A binder for this site on RadA, a bacterial DNA repair protein, must deal with mixed chemistry. A strand with available backbone hydrogen-bonding groups runs past aliphatic side chains, while lysines, an arginine and a glutamate lie around it. The problem is to cover the nonpolar surface without stranding polar groups away from water.

Target sequence: MLSSSEDIAISPRIAFSAEVGLSGEIRPVTRIEQRISEAEKMGFEEILISKYNLKGLDKSRYKAIRINAVSKVEEVFQHLFA

Starting nanobody: DVQLVESGGGLVQPGGSLRLSCAASGRTFSTRTYGWFRQAPGKEREFVVAIDKDGDPFDAVSLEGRFTISRDNAKNTVYLQINSLRPEDTAVYYCASFRSSTNIVSIQDRDWDYWGQGTLVTVSS

Co-folded model of the target and the binder:
């Protein structure tokens, strides 16, 4: 059974805030807005989140950080090595 | 250069349905992500839903299954089916696209490079 940390730095500029399931699916986490805010304060340029955490996000609250949605862990790898 | 033309907006009663269409021109349809944003009166434009180049949907509004995005690569067209319409769905709906080497989806307008003119959906109570 594979489960990873909900908040990690996957590069110096890119944060990841989600739960990874057994088949590599990206699952939502609680308090996503707080997690995005913390990543922005830490100076990350980008945060990857689950597509299931997209509900109701107000992009105007996050001036410096890009919010990108993913559905599978291979999309994260493709993004890092693209 | 891509041109996006929305259609299908109009006036509907609460509980009704609409199907919005976004016809795309250009030779790169299959490599692009398409999405819908909407702007209600007095509000900022918000991300609604997108469909990546592999047909996987990304939904940013709590829709209770009411919004379904699809794409038809043979017709270079993206569709948004909106069911069980409510007054709060009243907005101008914009089709947008961007090209990406990956299937990730941004919810920020500035990352989308082509936009349609918008189609008005009015849900009267």
């Amino acid at each position: 059974m594979l489960s990873s940390s909900e908040d990690i730095a996957i590069s110096p500029r890119i944060a990841f805030s989600a739960e990874v399931g057994l088949s590599g699916e990206i699952r939502p986490v609680t308090r996503i807005e707080q997690r995005i805010s913390e990543a922005e304060k830490m100076g990350f340029e980008e945060i990857l989140i689950s597509k299931y955490n997209l509900k109701g996000l107000d992009k105007s609250r996050y001036k410096a950080i890009r919010i990108n949605a993913v559905s599978k862990v291979e999309e994260v790898f493709q993004h890092l090595f693209a | 250069d891509v041109q996006l033309v929305e259609s299908g907006g109009g006036l509907v009663q609460p509980g009704g349905s609409l199907r919005l269409s976004c016809a795309a021109s250009g030779r790169t349809f299959s490599t692009r992500t398409y999405g819908w944003f909407r702007q209600a009166p007095g509000k900022e434009r918000e991300f609604v839903v997108a469909i990546d180049k592999d047909g996987d949907p990304f939904d940013a509004v709590s829709l209770e299954g009411r919004f379904t995005i699809s794409r038809d690569n043979a017709k270079n067209t993206v569709y948004l089916q909106i069911n069980s319409l409510r007054p709060e769905d009243t907005a101008v709906y914009y089709c947008a696209s961007f090209r990406s080497s990956t299937n990730i989806v941004s919810i920020q307008d500035r990352d989308w490079d082509y936009w349609g003119q918008g189609t008005l959906v009015t849900v009267s109570s």

Every structure and every verdict on binding below came from computation, and none from experiment. Numbering is sequential along each chain, not by an antibody scheme.

In the starting model, the binder's CDR3 ran along the target strand, pairing its backbone at V105 and I107 with target A69 and I67. CDR2 lay against target K51, A69 and V70. Each step made substitutions in the baseline, the best design up to that point.

## Step 1: D56T/D109W

D56T/D109W ranked worse than the starting design. Binder D56 in CDR2 had only grazed target K51 and S71, whereas D109 in CDR3 had formed a salt bridge with target K59. Removing acids beside lysines may have been costly, but the variant had no reliable pose in which to check this.

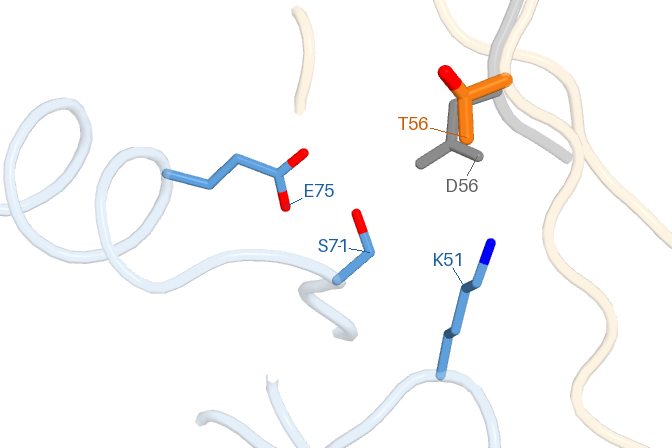
D56T on the earlier pose near target K51, S71 and E75, with the old side chain gray, the new one orange and target residues blue. Here and below, any dashes link polar atoms that lie close in one sampled model; the text follows the consensus of the predictions, so the two can differ.

## Step 2: I107T/R110G

The I107T/R110G variant ranked far worse and could not be placed with confidence. Binder I107 had rested against target L54, L57 and I67, a greasy patch that smaller, polar threonine would probably cover poorly. Any relief from removing binder R110, close to the like-charged target R66, did not compensate.

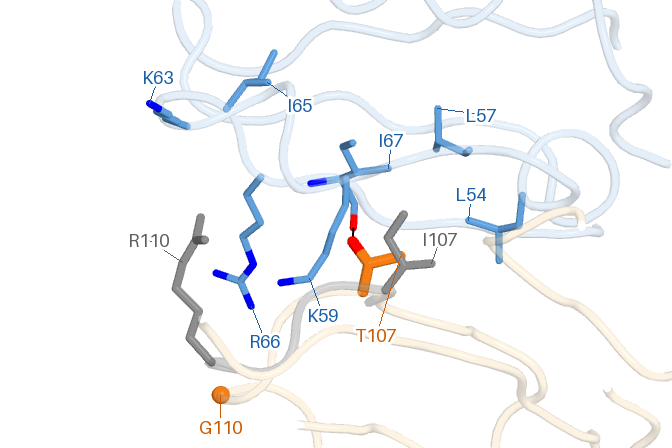
I107T/R110G with target L54, L57, R66 and I67.

## Step 3: F58W/D59F

With F58W/D59F in CDR2, the design ranked worse. Binder F58 had lain against target K51, A69 and V70, while its neighbour D59 hardly reached the target. The added aromatic bulk may not have fitted, although the pose was too uncertain to tell.

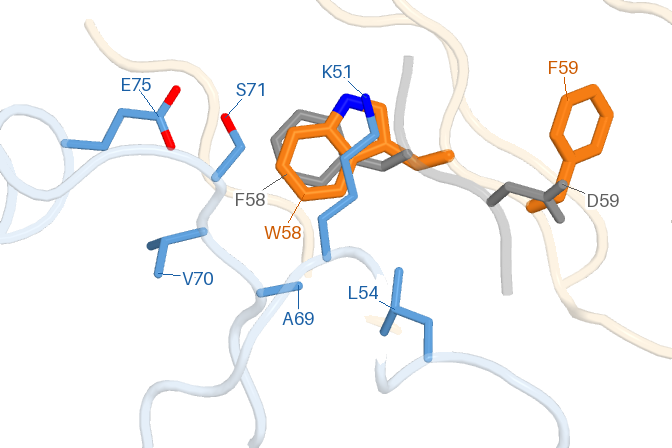
F58W/D59F with target K51, L54, A69 and V70.

## Step 4: D59K/I107F

D59K/I107F ranked far worse, with no dependable pose. Phenylalanine kept binder position 107 hydrophobic, but a flat ring may not nest among the target's aliphatic side chains as isoleucine did. The new lysine also brought positive charge near target K51 and K55.

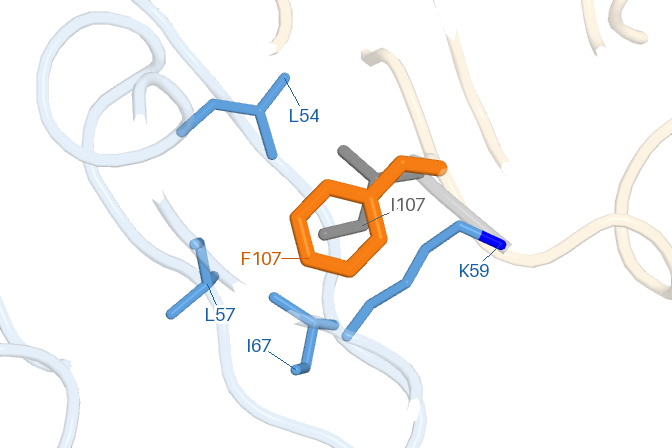
I107F with target L54, L57, K59 and I67.

## Step 5: N103S/S106P

N103S/S106P in CDR3 ranked better and became the baseline. Serine kept the contact with target E75, and proline, like its predecessor, only brushed target I67 and N68.

The changes appeared elsewhere. Binder Q108 gained packing against target I67, and binder R110 left target R66 to hydrogen-bond with the backbone of target K63 and I65. Binder R45 and D109 lost their links to target K59, so that salt bridge was evidently dispensable. Proline may have stiffened the loop favorably, though its effect was not isolated.

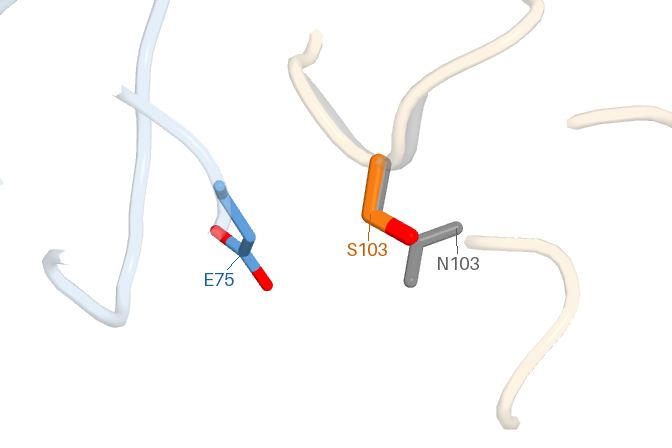
N103S beside target E75.

## Step 6: D56F/I107K

Introducing D56F/I107K gave a design that ranked far worse and lacked a credible pose. Binder D56 had by now formed a salt bridge with target K51 and a hydrogen bond with S71, neither possible for a phenylalanine side chain. Lysine at 107 would bring a charge into the hydrophobic patch, beside target K59.

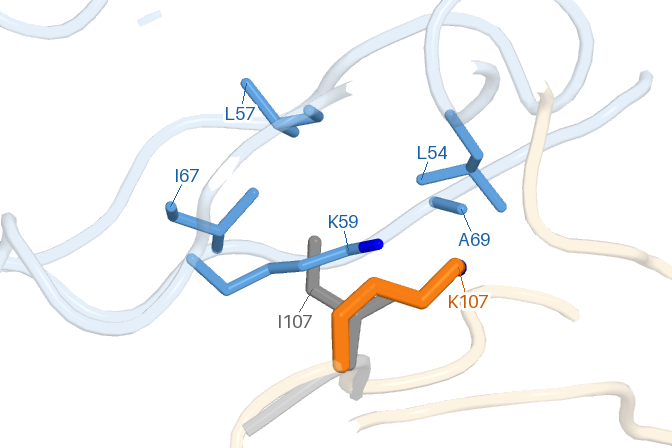
D56F/I107K is represented by I107K on the earlier pose, with target L54, K59 and I67.

## Step 7: V105W/R110W

V105W/R110W also ranked far worse. Binder V105 had paired with target A69 through its backbone, and R110 had bonded to the backbone of target Y62, K63 and I65. No trustworthy pose emerged. Tryptophan could have crowded the strand pairing, and would be a poor replacement for arginine as a hydrogen-bond donor.

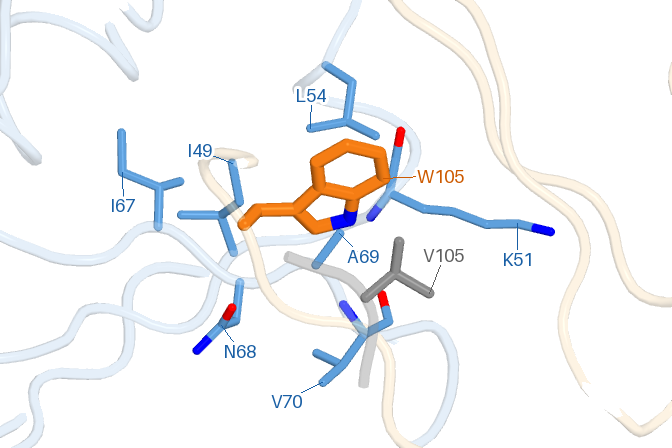
V105W on the earlier pose, with target I67, N68, A69 and V70.

## Step 8: D59W/Q108E

The D59W/Q108E pair ranked far worse. Tryptophan remained at the fringe of the interface. Binder E108 gained a salt bridge with target K59 but gave up glutamine's hydrogen bonds to the backbone of target Y62, I65 and I67. Binder R110 also lost backbone bonds, while D111 exchanged packing on target R66 for a salt bridge. Unlike an amide, a carboxylate cannot donate to backbone carbonyls, and the new ion pairs apparently did not repay that loss.

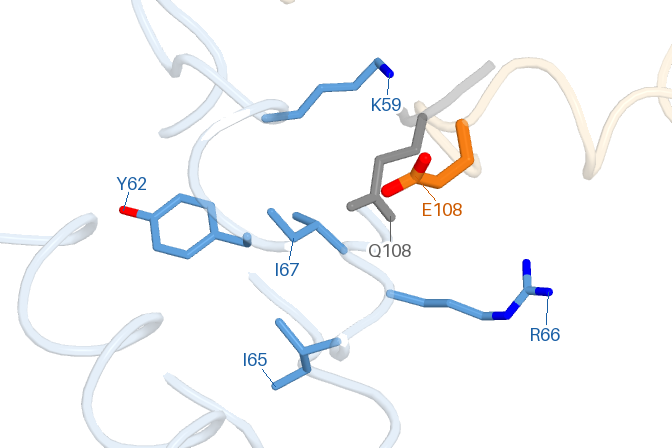
Q108E with target K59, Y62, I65 and I67.

## Step 9: F58H/I107A

F58H/I107A ranked far worse, and its placement was uncertain. Histidine offered a more polar ring to target A69 and V70, while alanine would be too short to cover target L54 and I67. Both nonpolar contacts were probably weakened.

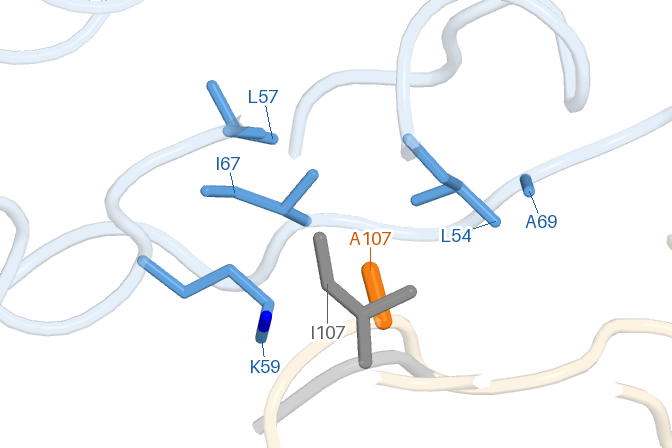
I107A with target L54, L57, K59 and I67.

## Step 10: S103Q/I107G

Combining S103Q/I107G produced a far worse ranking and no settled pose. Glutamine lengthened the residue touching target E75. Glycine removed the side chain that had met target L54, K59 and I67, and may also have loosened the backbone pairing there.

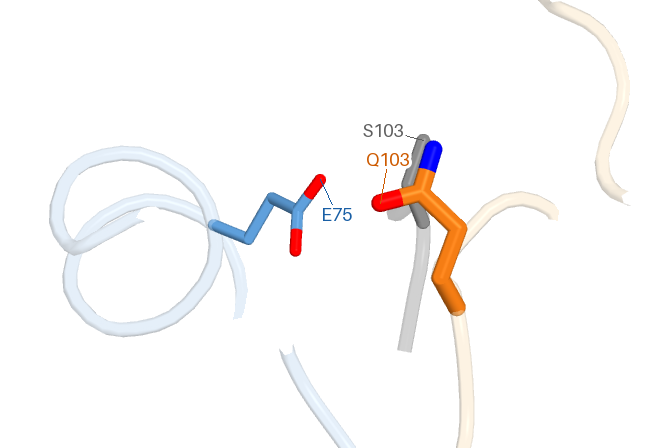
S103Q on the earlier pose, beside target E75.

## Step 11: F58N/S103N

F58N/S103N ranked far worse. Binder N58 made no lasting contact with the target, N103 only skimmed target E75, and binder D56 lost its bonds to target K51 and S71. Because asparagine had occupied 103 in the starting design, the missing ring was the likelier cause, suggesting that F58 helped hold CDR2 in place.

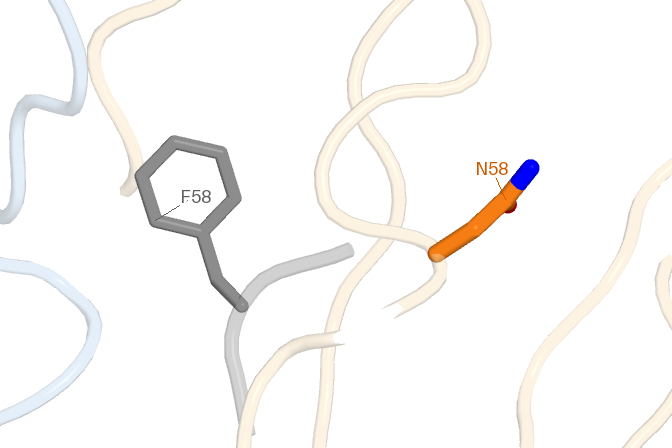
F58N with the old binder laid onto the new pose, and no target residue near enough to draw.

## Step 12: I104V/D111F

The CDR3 substitutions I104V/D111F ranked better and were carried forward. Valine retained isoleucine's contacts with target N68, V70 and H79, and phenylalanine lay against target R66 as aspartate had. Binder S62 gained contact with target K55, while binder T102 left target Q78 and H79. An aromatic face can suit arginine's flat guanidinium group, but these contacts did not reveal which substitution helped.

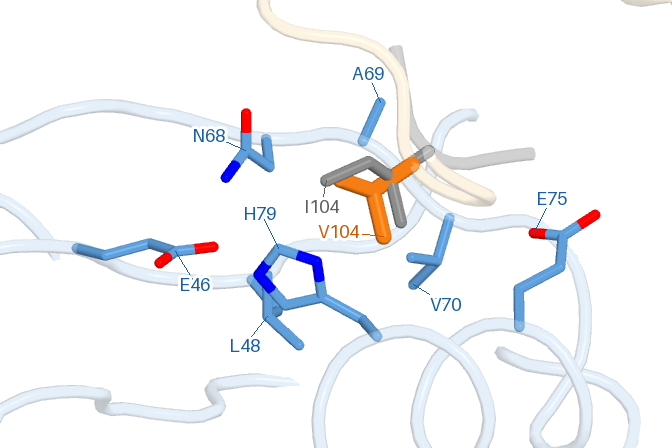
I104V with target N68, V70, E75 and H79.

## Step 13: T31R/D56E

T31R/D56E ranked about level with the baseline and was not retained. Binder position 31, in CDR1, had no stable target contact with either residue. E56 kept the salt bridge to target K51 and shed the close approach to target E75, but merely touched S71 where aspartate had hydrogen-bonded. Binder F58 gained contact with target S71, and binder A60 lost target L54.

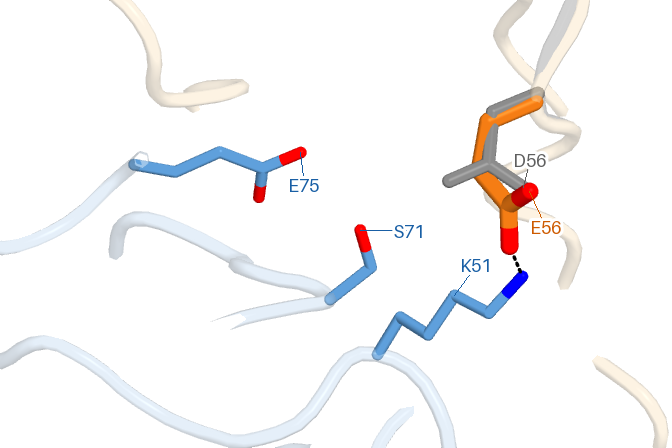
D56E with target K51, S71 and E75.

## Step 14: P106L/Q108N

With P106L/Q108N, the design ranked far worse and had no convincing pose. Binder P106 had come to rest on target R66, and leucine would lift its backbone constraint. Asparagine preserved the amide at 108 but, being one methylene shorter, may not have reached the backbone of target Y62, I65 and I67.

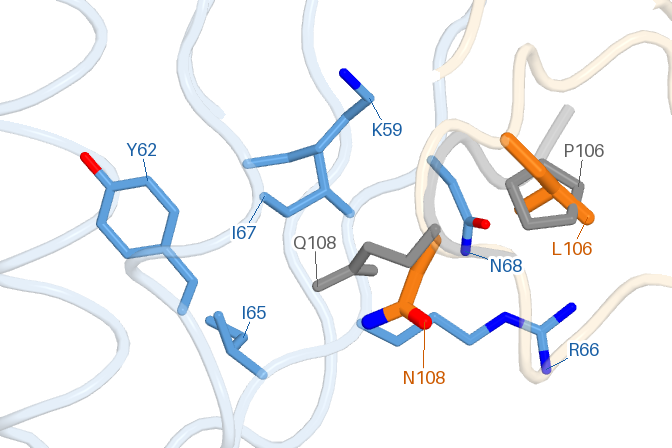
P106L/Q108N on the earlier pose, with target Y62, I65, R66 and I67.

## Step 15: F58Y/S103Y

F58Y/S103Y likewise ranked far worse, without a well-defined pose. Binder S103 had hydrogen-bonded to the backbone of target E75 and sat against Q78, where a bulky ring might not fit. At binder position 58, the added hydroxyl may have been unwelcome near target A69 and V70.

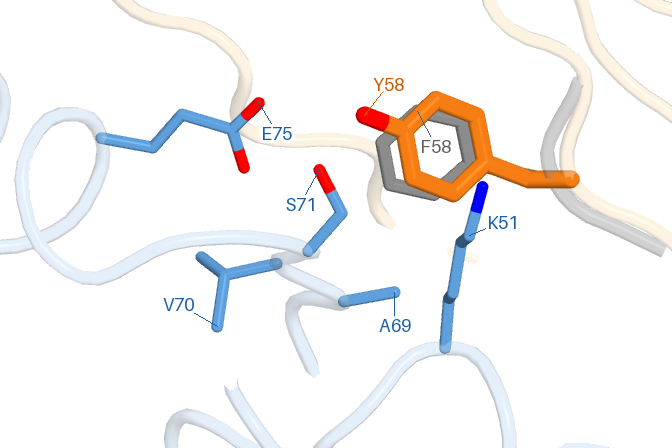
F58Y on the earlier pose, with target K51, A69 and V70.

## Step 16: D56E/F98L

D56E/F98L ranked better, giving a new baseline. Binder E56 kept the salt bridge with target K51 and also packed against it, dropping both the hydrogen bond to target S71 and the like-charge approach to E75. Binder F58 extended onto target S71. Position 98, in CDR3, made no persistent target contact before or after. Since D56E had brought no gain alongside T31R, the partner substitutions probably mattered, in a way the contacts did not explain.

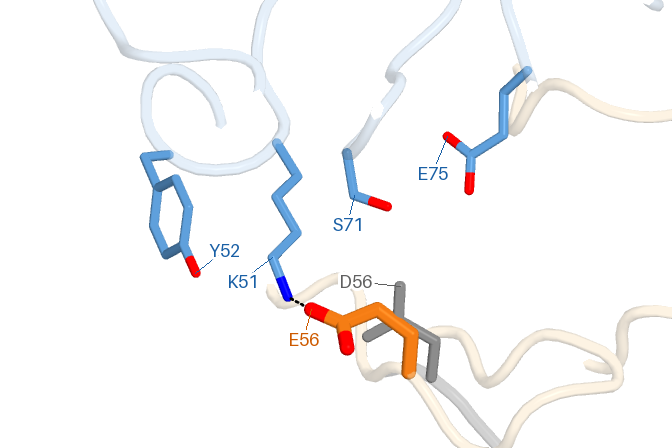
D56E with target K51, Y52, S71 and E75.

## Step 17: P57Y/I107E

The ranking was far worse for P57Y/I107E. The binder adopted a different pose, in which neither new residue held on to the target. Binder P57 had made a backbone hydrogen bond with target K51, and I107 had covered the patch around target L54, where burying a carboxylate would probably be expensive.

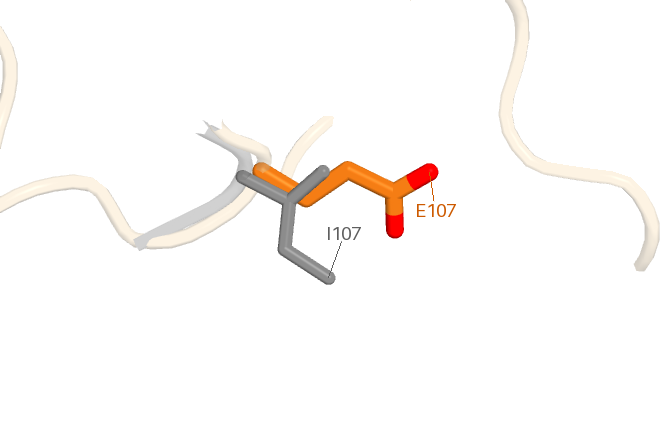
I107E with the old binder laid onto the new pose, and no target residue within drawing range.

## Step 18: D59I/P106Q

D59I/P106Q ranked worse, and the pose shifted. Isoleucine lost even aspartate's faint target contacts. Binder Q106, replacing the proline on target R66, bonded to the backbone of target Y62, I65 and I67, the role Q108 had played in the baseline. This suggested that the loop had slipped along the strand to present another glutamine to the same site.

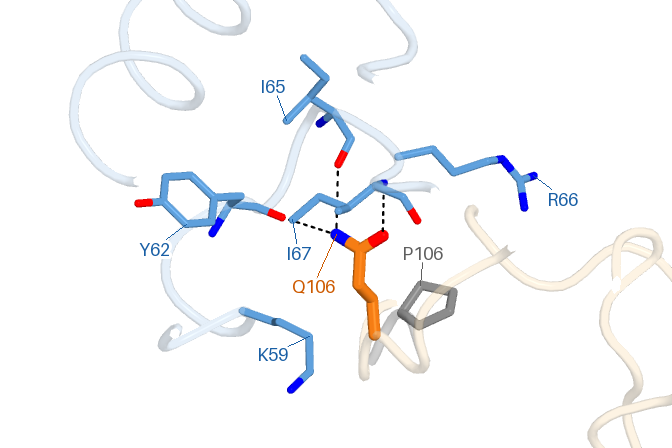
P106Q with the old binder laid onto the new pose, near target Y62, I65, R66 and I67.

## Step 19: D52E/F58L

D52E/F58L ranked far worse. Binder E52 stayed uncomfortably close to the like-charged target E75. Leucine barely reached target A69, whereas phenylalanine had spanned target K51, A69, V70 and S71, and binder E56 lost its salt bridge. Hydrophobicity alone seemed insufficient at 58.

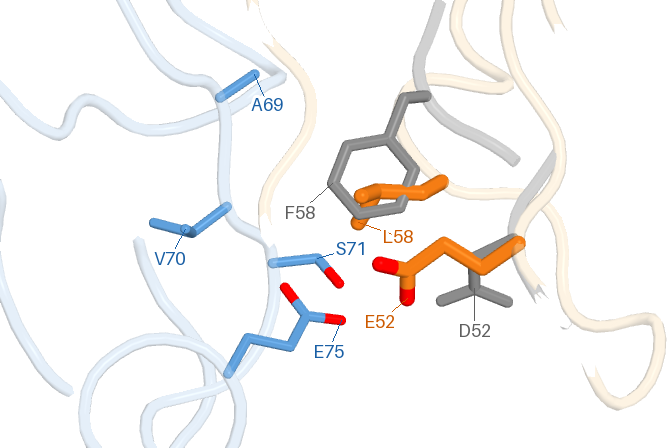
D52E/F58L with the old binder laid onto the new pose, near target A69, V70, S71 and E75.

## What the site asks of a binder

The best design came from step 16 and carried D56E/F98L/N103S/I104V/S106P/D111F. It ranked far better than the start, with a confidently predicted interface.

Final nanobody: DVQLVESGGGLVQPGGSLRLSCAASGRTFSTRTYGWFRQAPGKEREFVVAIDKDGEPFDAVSLEGRFTISRDNAKNTVYLQINSLRPEDTAVYYCASLRSSTSVVPIQDRFWDYWGQGTLVTVSS

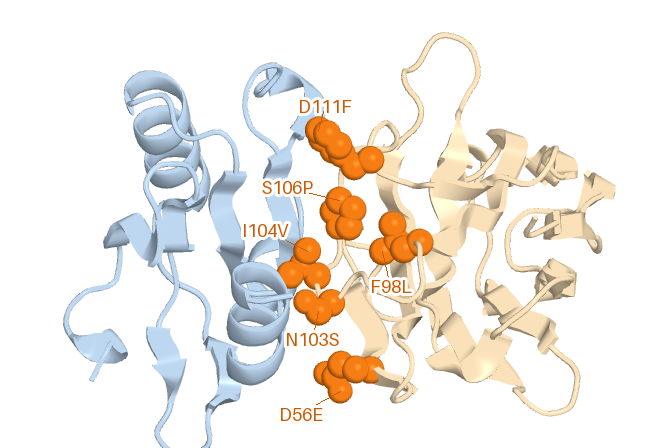
The final complex, with the target pale blue, the binder pale orange and side chains that differ from the start as orange spheres.

Because substitutions came in pairs, individual preferences remained inferences. The predictions favored a CDR3 whose backbone at 105 and 107 paired with target A69 and I67. They favored isoleucine at binder 107, over target L54, L57 and I67, and phenylalanine at binder 58, across target K51, A69 and V70. Every variant that replaced either ranked lower.

Around this core, the models favored glutamine at binder 108 and arginine at 110 to bond with the target backbone, and an acid at 56 for target K51. The best design also placed small residues at 103 and 104 against target E75 and H79, and proline at 106 and phenylalanine at 111 against target R66. The predictions argued against charge in the hydrophobic patch, extra bulk beside the paired strand, and trading backbone hydrogen bonds for salt bridges.